Substitutions in an antibody Fv against an SHSP domain-containing protein

The target is an SHSP domain-containing protein from unclassified Acidobacteriota.

Target sequence: MPWDPVRDLLTMQGRLESLFGQATPGWVPPVDLVECRNRYVLTVELPGLAREDVTLEFGDQVLTIRGARPGETCEPERYQQLERGQGQFSRAFRFAAAVDATAVVADMRDGILTITVPKVATTVHHIEVS

Starting Fv, numbered sequentially along each chain: VH: EVQLVESGGGLMRPGGSLKLSCAASGFTLSGDEMSWVRQTPEKRLEWVAYIKNDINFKYYADTEKGRFTISRDNAKNTLYLQLSSLKIEDTAMYYCVRLEGKDQLYYYWGQGTSVTVSS VL: DIKMTQSPSSMYASLGERVTFTCKASQDLYDLVSWFQQRPGKSPKTLIYRASNLADGVPSRFSGSGSGQDYSLTISSLEYEDMGVYFCLQAQNFPLTFGGGTKLELK

The predicted pose of the binder on its target:
């Protein structure tokens, strides 16, 4: 029985794909998730992407950040060096505190996506009494 | 005038798929918040999916459990809902709904498209 | 999830009568409430937005009120065309949730 480590690795990759129930991401962008008093702030490194390349989804108490790196500008004859992550990406985050998904804001600047996710608070609107 | 016209409903078996469309006129989709809302045979209204177009943010009700996808085509001014892995409980009238700004809470409803899932 | 309790589930009223629909939320809504009318065989139509503002083209006999967890829709003098089902919706937090509706029938 020949042992085949490449075959074993490919089998494990297939099992991981089935556990996620969807396509495996081509790369994994770095993300910081910071909890502040009244909000969570996510900082996502997405060099070369624009805001419209990124979809934010919320459901079942999970924020998912999805997208894809744009394709080649030419039809390559050959890759000489290939180090950048390519293809689809997906990152998912669950928040410990309840969040107000209706007030989520996001901004993209210089390849950094900043997502602000407010916590659900008993926010009292301050009314000035005259 | 704001008009929302849904289409793409039909009779399906469990496990099937459908893509619902909502043709919008009188406003530009890219600037607004849009939703799909369904009304069950028992006449209960349920929020299904939401998209905030300016930040490409989507929200799905827990009941869809990853089976539904909301999307838009701004060039065609059309909203979509992809229904996958349909269940009998997905039987409903599906409405396209526009929210004119979050602070207004003024909702414009389409005429609906019917989805029936039965074995 | 914010639970919206709408009662009664149905009611009968005579022409010219004052009719009030109520919704109670499981938490404060900060006036982020809309009211809808669904006539038989039709899609819903917005009557009231932000708890008390009358939607365009809605007769002045309709009004909305309330605060906190308790909100009401009132028809000051019922007309034949007001038959249908009335729903409230909260937009304070996701998922957006509707009340169960109140069916209004004329007698």
């Amino acid at each position: 029985m020949p042992w085949d480590p490449v075959r074993d690795l490919l089998t494990m990759q297939g099992r991981l794909e089935s556990l996620f129930g969807q396509a495996t991401p081509g790369w994994v962008p770095p993300v910081d998730l910071v909890e502040c008093r009244n909000r969570y702030v996510l900082t996502v490194e997405l060099p070369g992407l624009a805001r419209e390349d990124v979809t934010l989804e919320f459901g079942d108490q999970v924020l998912t950040i999805r997208g894809a790196r744009p394709g080649e500008t030419c039809e390559p004859e050959r890759y000489q060096q290939l180090e950048r992550g390519q293809g689809q990406f997906s990152r998912a985050f669950r928040f410990a505190a309840a969040v107000d998904a209706t007030a989520v804001v996001a901004d993209m600047r210089d390849g950094i996506l900043t997502i602000t996710v407010p916590k659900v608070a008993t926010t009292v609107h301050h009314i000035e009494v005259s | 005038e704001v008009q929302l016209v849904e289409s793409g409903g039909g009779l399906m078996r469990p496990g099937g798929s459908l893509k619902l469309s909502c043709a919008a006129s009188g406003f530009t989709l890219s600037g607004d918040e849009m939703s799909w809302v369904r009304q069950t045979p028992e006449k209960r209204l349920e929020w299904v999916a939401y998209i905030k177009n300016d930040i490409n943010f989507k929200y799905y009700a827990d009941t869809e459990k990853g089976r539904f996808t909301i999307s838009r085509d701004n060039a065609k001014n059309t909203l979509y809902l992809q229904l996958s892995s349909l269940k009998i409980e997905d039987t409903a009238m599906y409405y396209c709904v526009r929210l004119e700004g979050k602070d207004q809470l003024y909702y414009y409803w389409g005429q609906g498209t019917s989805v029936t899932v039965s074995s | 999830d914010i639970k919206m309790t709408q009662s009664p589930s149905s009611m009968y009223a005579s022409l010219g009568e004052r009719v009030t629909f109520t919704c109670k939320a499981s938490q404060d809504l900060y006036d982020l409430v809309s009211w809808f009318q669904q006539r038989p065989g039709k899609s819903p139509k917005t009557l009231i937005y932000r708890a008390s503002n009358l939607a365009d083209g809605v007769p002045s006999r309709f009004s909305g009120s309330g605060s906190g967890q308790d909100y009401s829709l009132t028809i000051s003098s019922l007309e034949y065309e007001d038959m249908g089902v009335y729903f409230c919706l909260q937009a304070q937090n996701f998922p957006l949730t509707f009340g169960g509706g109140t069916k209004l029938e004329l007698k």

All structures and binding outcomes here are computed, and none has been tested by experiment.

Step 1. Heavy F57T + light Y30K is predicted to bind worse than the starting design, which remains the template. Heavy F57, in CDR-H2, lies against target L56, F58, A101 and V104, while light Y30 only grazes target T122 and T123. The variant cannot be placed reliably, so its contacts are unknown. A small, polar threonine probably covers that hydrophobic patch poorly, though the two substitutions are not separated.

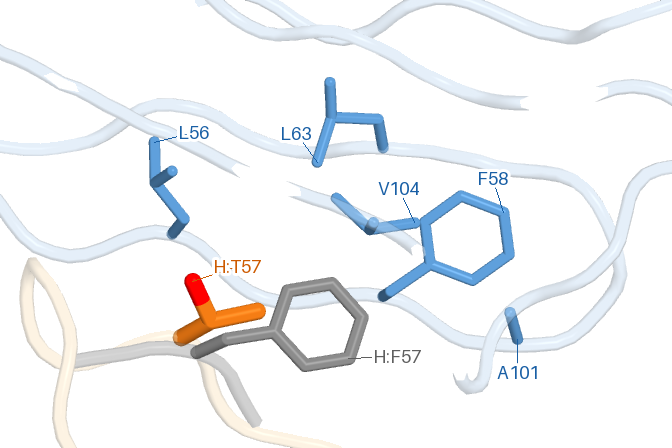
Heavy F57T near target L56, F58, A101 and V104, with the old side chain gray, the new one orange and target residues blue. The close-ups each come from a single predicted structure, whose polar contacts are dashed; the text goes by what most predictions agree on, which may be fewer bonds.

Step 2. Heavy D54P comes out behind in the prediction and is dropped. The aspartate only brushes target R51, and the variant has no dependable pose, so contacts explain little. Proline restricts the backbone and removes an amide hydrogen, which may disturb CDR-H2.

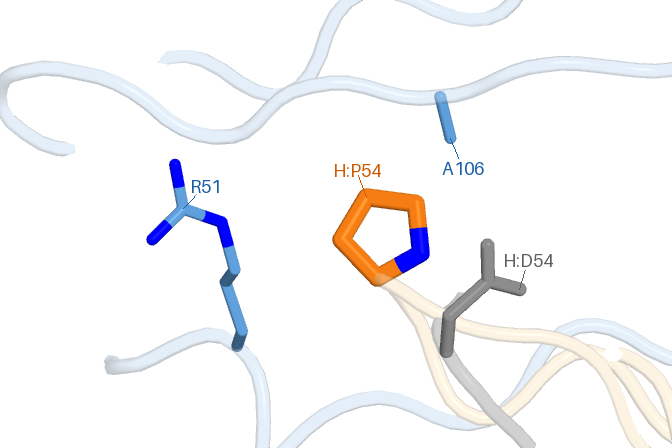
Heavy D54P beside target R51 and A106.

Step 3. Heavy K58S + light F94R is expected to hurt, leaving the template unchanged. Heavy K58 rests on target T55 and E57 and forms backbone hydrogen bonds with target L56 and F58, like a neighboring strand in a sheet. Light F94, in CDR-L3, covers target A101 and T102. The new placement is uncertain, and either the shortened side chain or the charge replacing a ring could be responsible.

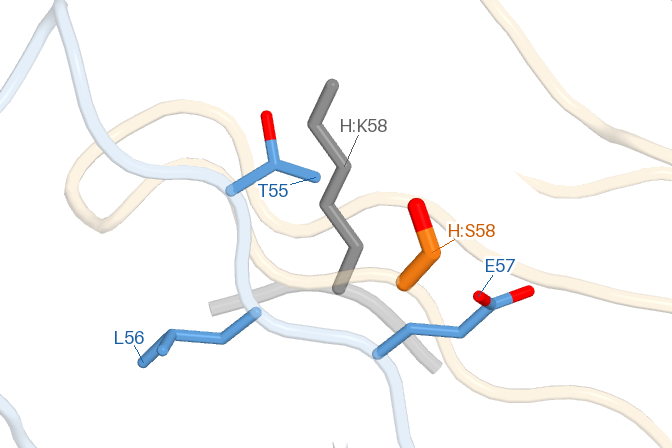
Heavy K58S with target T55, L56 and E57.

Step 4. With heavy K58G + light Y30Q, the Fv is predicted to bind worse, and neither substitution is kept. Again no trustworthy pose emerges. Glycine removes the side chain lying over target T55 and E57 and may loosen the strand pairing, but a cost from light Y30Q cannot be excluded.

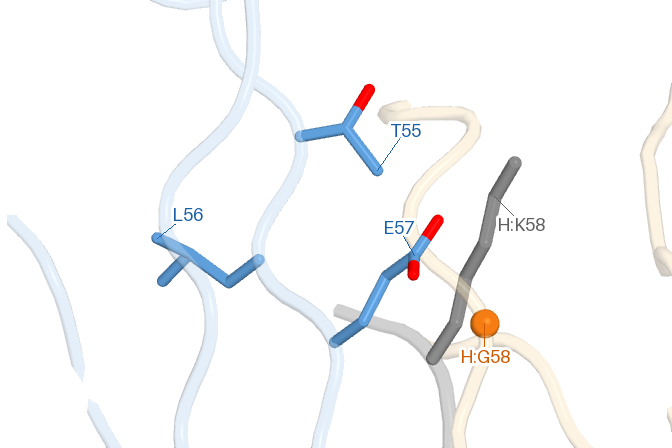
Heavy K58G, laid onto the template's pose, with target T55, L56 and E57.

Step 5. Heavy K52R + heavy F57R falls far behind in the prediction and is discarded. Heavy K52 has only glancing contact with target T102 and V104, whereas heavy F57 sits on the hydrophobic patch. The variant's position is unresolved. Arginine plausibly suits that patch badly, although crowding at heavy 52 could contribute.

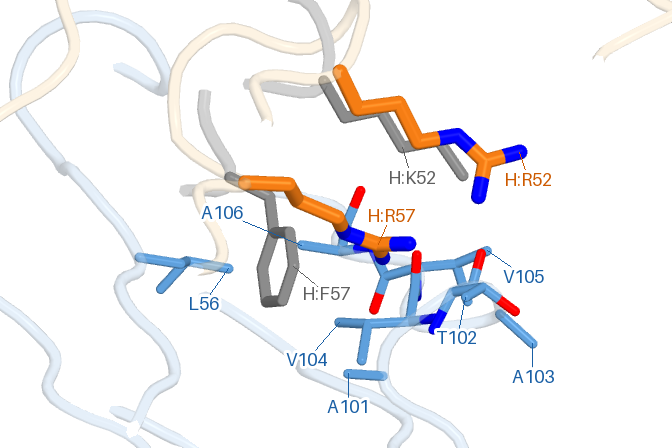
Heavy K52R + heavy F57R, laid onto the template's pose, near target L56, A101, T102 and V104.

Step 6. Heavy I55F + heavy F57L is predicted to bind worse, so the template stands. Heavy I55 touches target V104 and V105, close to the patch under heavy F57. Both replacements are hydrophobic, yet the model finds no convincing arrangement. Hydrophobicity alone seems insufficient here, and shape may matter at either position.

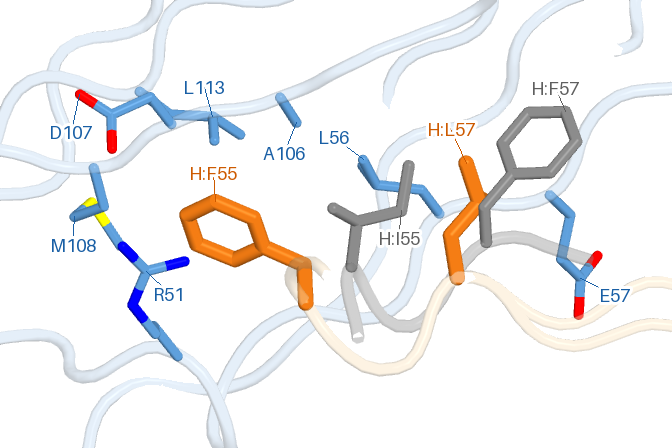
Heavy I55F + heavy F57L near target R51, L56, A106, M108 and L113.

Step 7. Heavy G31D + heavy I55F comes out ahead in the prediction and becomes the template. Heavy 31 makes no lasting target contact before or after. Heavy F55 leaves target V104 and V105 for a largely hydrophobic pocket lined by target R51, V54, L56, A106, D107, M108 and L113, and takes over the backbone hydrogen bond to target L56 from heavy N56. That asparagine trades its hydrogen bond to target T55 for one to the target E52 backbone, and heavy D54 gains a salt bridge with target R51. The ring is the likelier source of the gain, though this pair does not isolate it. It also casts suspicion on heavy F57L in step 6.

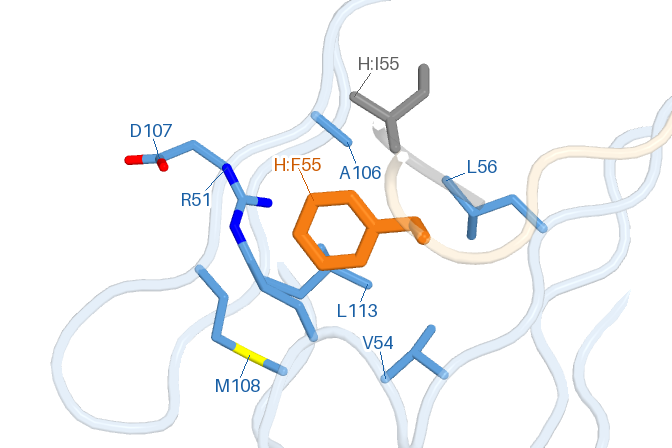
Heavy I55F among target R51, V54, L56, A106, D107, M108 and L113.

Step 8. Light L96Y is expected to help and is carried forward. The leucine has no consistent contact with the target, while the tyrosine reaches target T102. The longer aromatic side chain presumably closes a gap between CDR-L3 and this target loop.

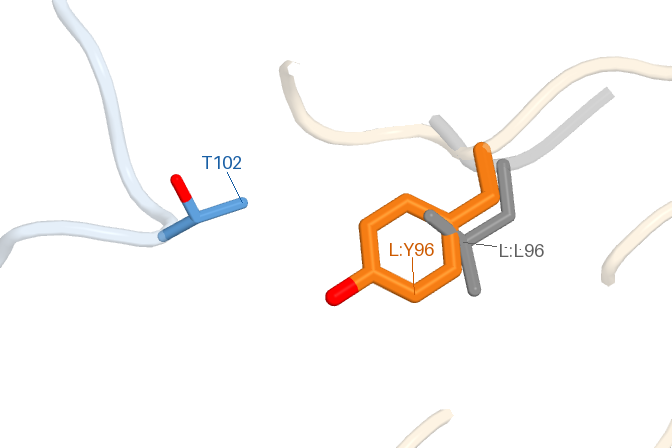
Light L96Y next to target T102.

Step 9. Light Q92R + light N93L is predicted to bind far better, and both join the template. Light Q92 offers only a backbone hydrogen bond to target T102. Light R92 instead forms a salt bridge with target D100 and lies against target H125, hydrogen bonding to it through backbone and side chain. Light L93 keeps the asparagine's contact with target D100 and adds the hydrophobic target V120. Elsewhere, light L32 meets target H125 and heavy D103 meets target I127. Charge pairing and added nonpolar contact could both contribute, so the credit belongs to the pair.

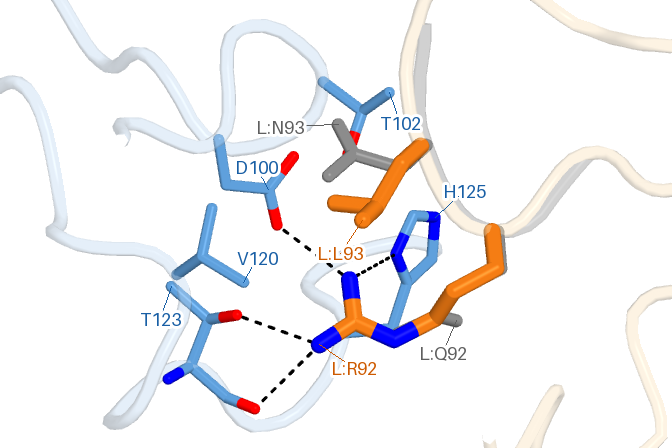
Light Q92R + light N93L, with the old binder laid onto the new pose, near target D100, T102, V120 and H125.

Step 10. Heavy L29I + heavy D54P is expected to hurt and is not adopted. Heavy 29 stays clear of the target with either side chain. Proline gives up the salt bridge to target R51, only skimming that residue and target A106, and heavy N56 loses its hydrogen bond to the target E52 backbone. The visible losses center on the proline.

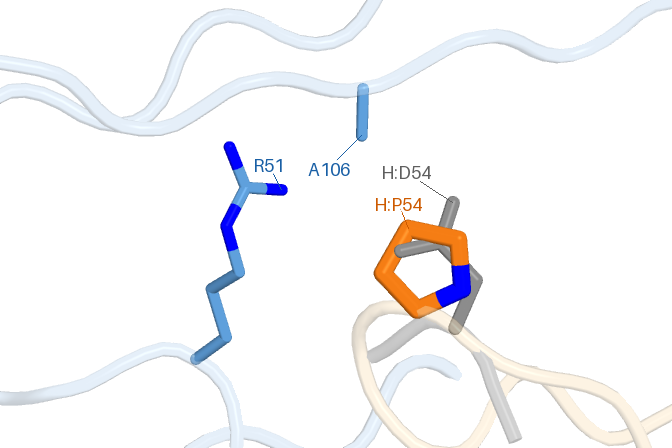
Heavy D54P with target R51 and A106.

Step 11. Heavy D54P alone also comes out behind in the prediction, and the template keeps its aspartate. The same bonds to target R51 and E52 disappear. Farther away, heavy D103 leaves target I127, light R92 loses a hydrogen bond to target H125, and light Y96 regains a contact with target T102 that has lapsed in the template. Proline is also unfavorable in step 2, before the salt bridge forms, so backbone restriction probably matters alongside the lost charge.

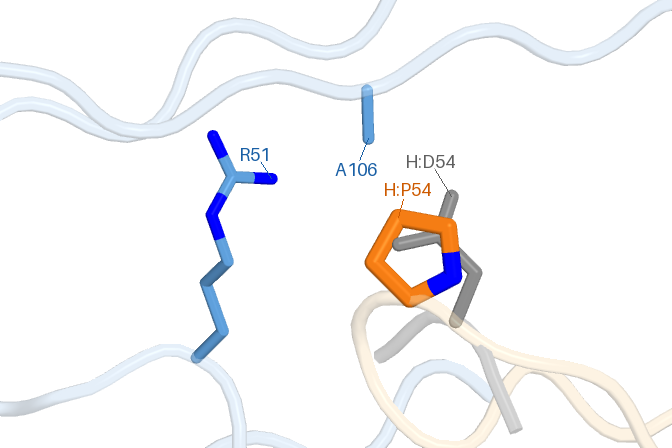
Heavy D54P on its own, facing target R51 and A106.

Step 12. Reverting with heavy F55I is predicted to bind far worse, so phenylalanine stays. Isoleucine withdraws from the pocket to target V104, V105 and A106, and the backbone bond to target L56 returns to heavy N56. The salt bridges to target R51 and D100 both vanish, as does the contact with target I127, and light Y96 touching target T102 does not compensate. This single substitution shows the importance of heavy F55, whose ring appears to seat the wider interface.

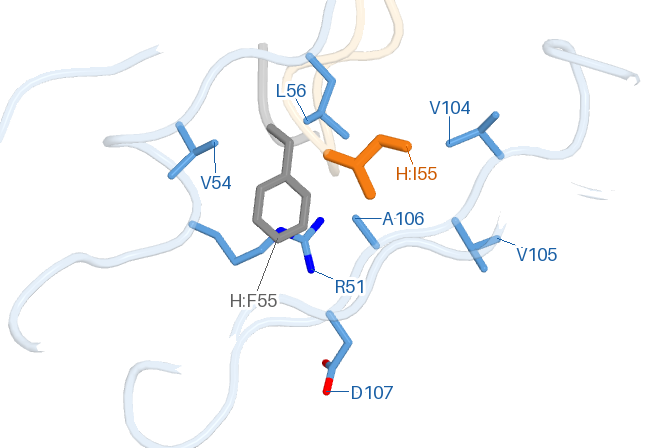
Heavy F55I with target R51, V54, L56, V104, V105 and A106.

Step 13. Heavy L29I alone comes out about level in the prediction, and the template is retained. Neither side chain engages the target, which supports blaming the proline in step 10. Heavy D103 loses target I127, light L32 loses target H125, and light R92 drops a hydrogen bond to that histidine. These peripheral contacts evidently can shift at little predicted cost.

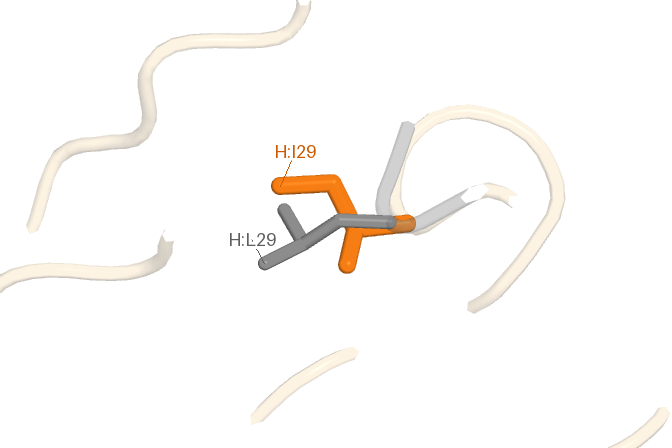
Heavy L29I, with no target residue close enough to be drawn.

Step 14. Heavy K58L + heavy Y59F is predicted to bind worse and is set aside. Leucine preserves the lysine's contacts and backbone pairing while removing a positive charge near target R66. Heavy F59 keeps the tyrosine's contacts with target F58 and A101 but exchanges target G59 for T102. Heavy K52 and D54 gain hydrogen bonds to target T102 and R51, respectively. However, heavy F55 loses target D107 and M108 and cedes its backbone bond with target L56 to heavy N56. Poorer seating of that ring may outweigh the gains, though which substitution causes it is unclear.

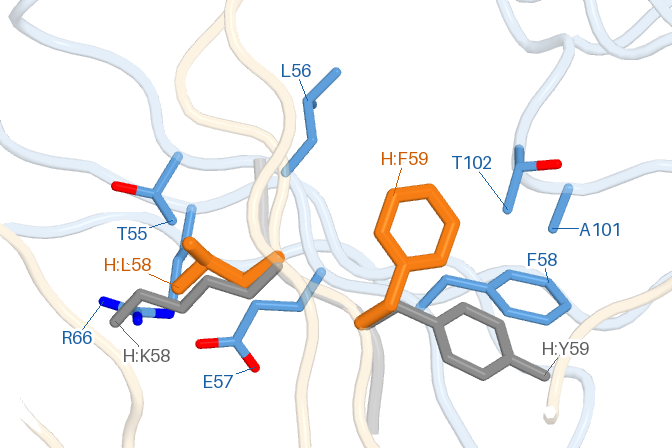
Heavy K58L + heavy Y59F along target T55, L56, E57 and F58, with target R66, A101 and T102 nearby.

The best design is the template from step 9, carrying heavy G31D + I55F and light Q92R + N93L + L96Y. It is predicted to bind far better than the starting Fv, with a confidently modelled interface.

Final Fv: VH: EVQLVESGGGLMRPGGSLKLSCAASGFTLSDDEMSWVRQTPEKRLEWVAYIKNDFNFKYYADTEKGRFTISRDNAKNTLYLQLSSLKIEDTAMYYCVRLEGKDQLYYYWGQGTSVTVSS VL: DIKMTQSPSSMYASLGERVTFTCKASQDLYDLVSWFQQRPGKSPKTLIYRASNLADGVPSRFSGSGSGQDYSLTISSLEYEDMGVYFCLQARLFPYTFGGGTKLELK

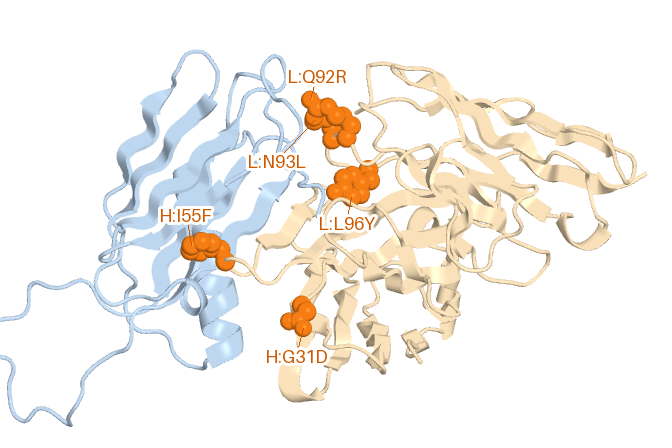
The final complex, with the target pale blue, the binder pale orange and side chains that differ from the start as orange spheres.

For this target, the predictions favor a CDR-H2 that pairs its backbone with target L56 and F58, flanked by aromatic side chains. The clearest preference is for phenylalanine at heavy 55, filling the pocket around target V54, L56, M108 and L113. Phenylalanine at heavy 57 covers target L56, F58 and V104, and every variant replacing it fares worse, although each carries a second substitution. The same caveat applies to keeping heavy K58, heavy Y59 and light F94. At the edges, the predictions favor aspartate at heavy 54 opposite target R51, arginine at light 92 opposite target D100 together with leucine at light 93 against target V120, and tyrosine at light 96, despite its intermittent contact with target T102. They argue against proline at heavy 54 and isoleucine at heavy 55, and more tentatively against non-aromatic residues at heavy 57 and very small ones at heavy 58.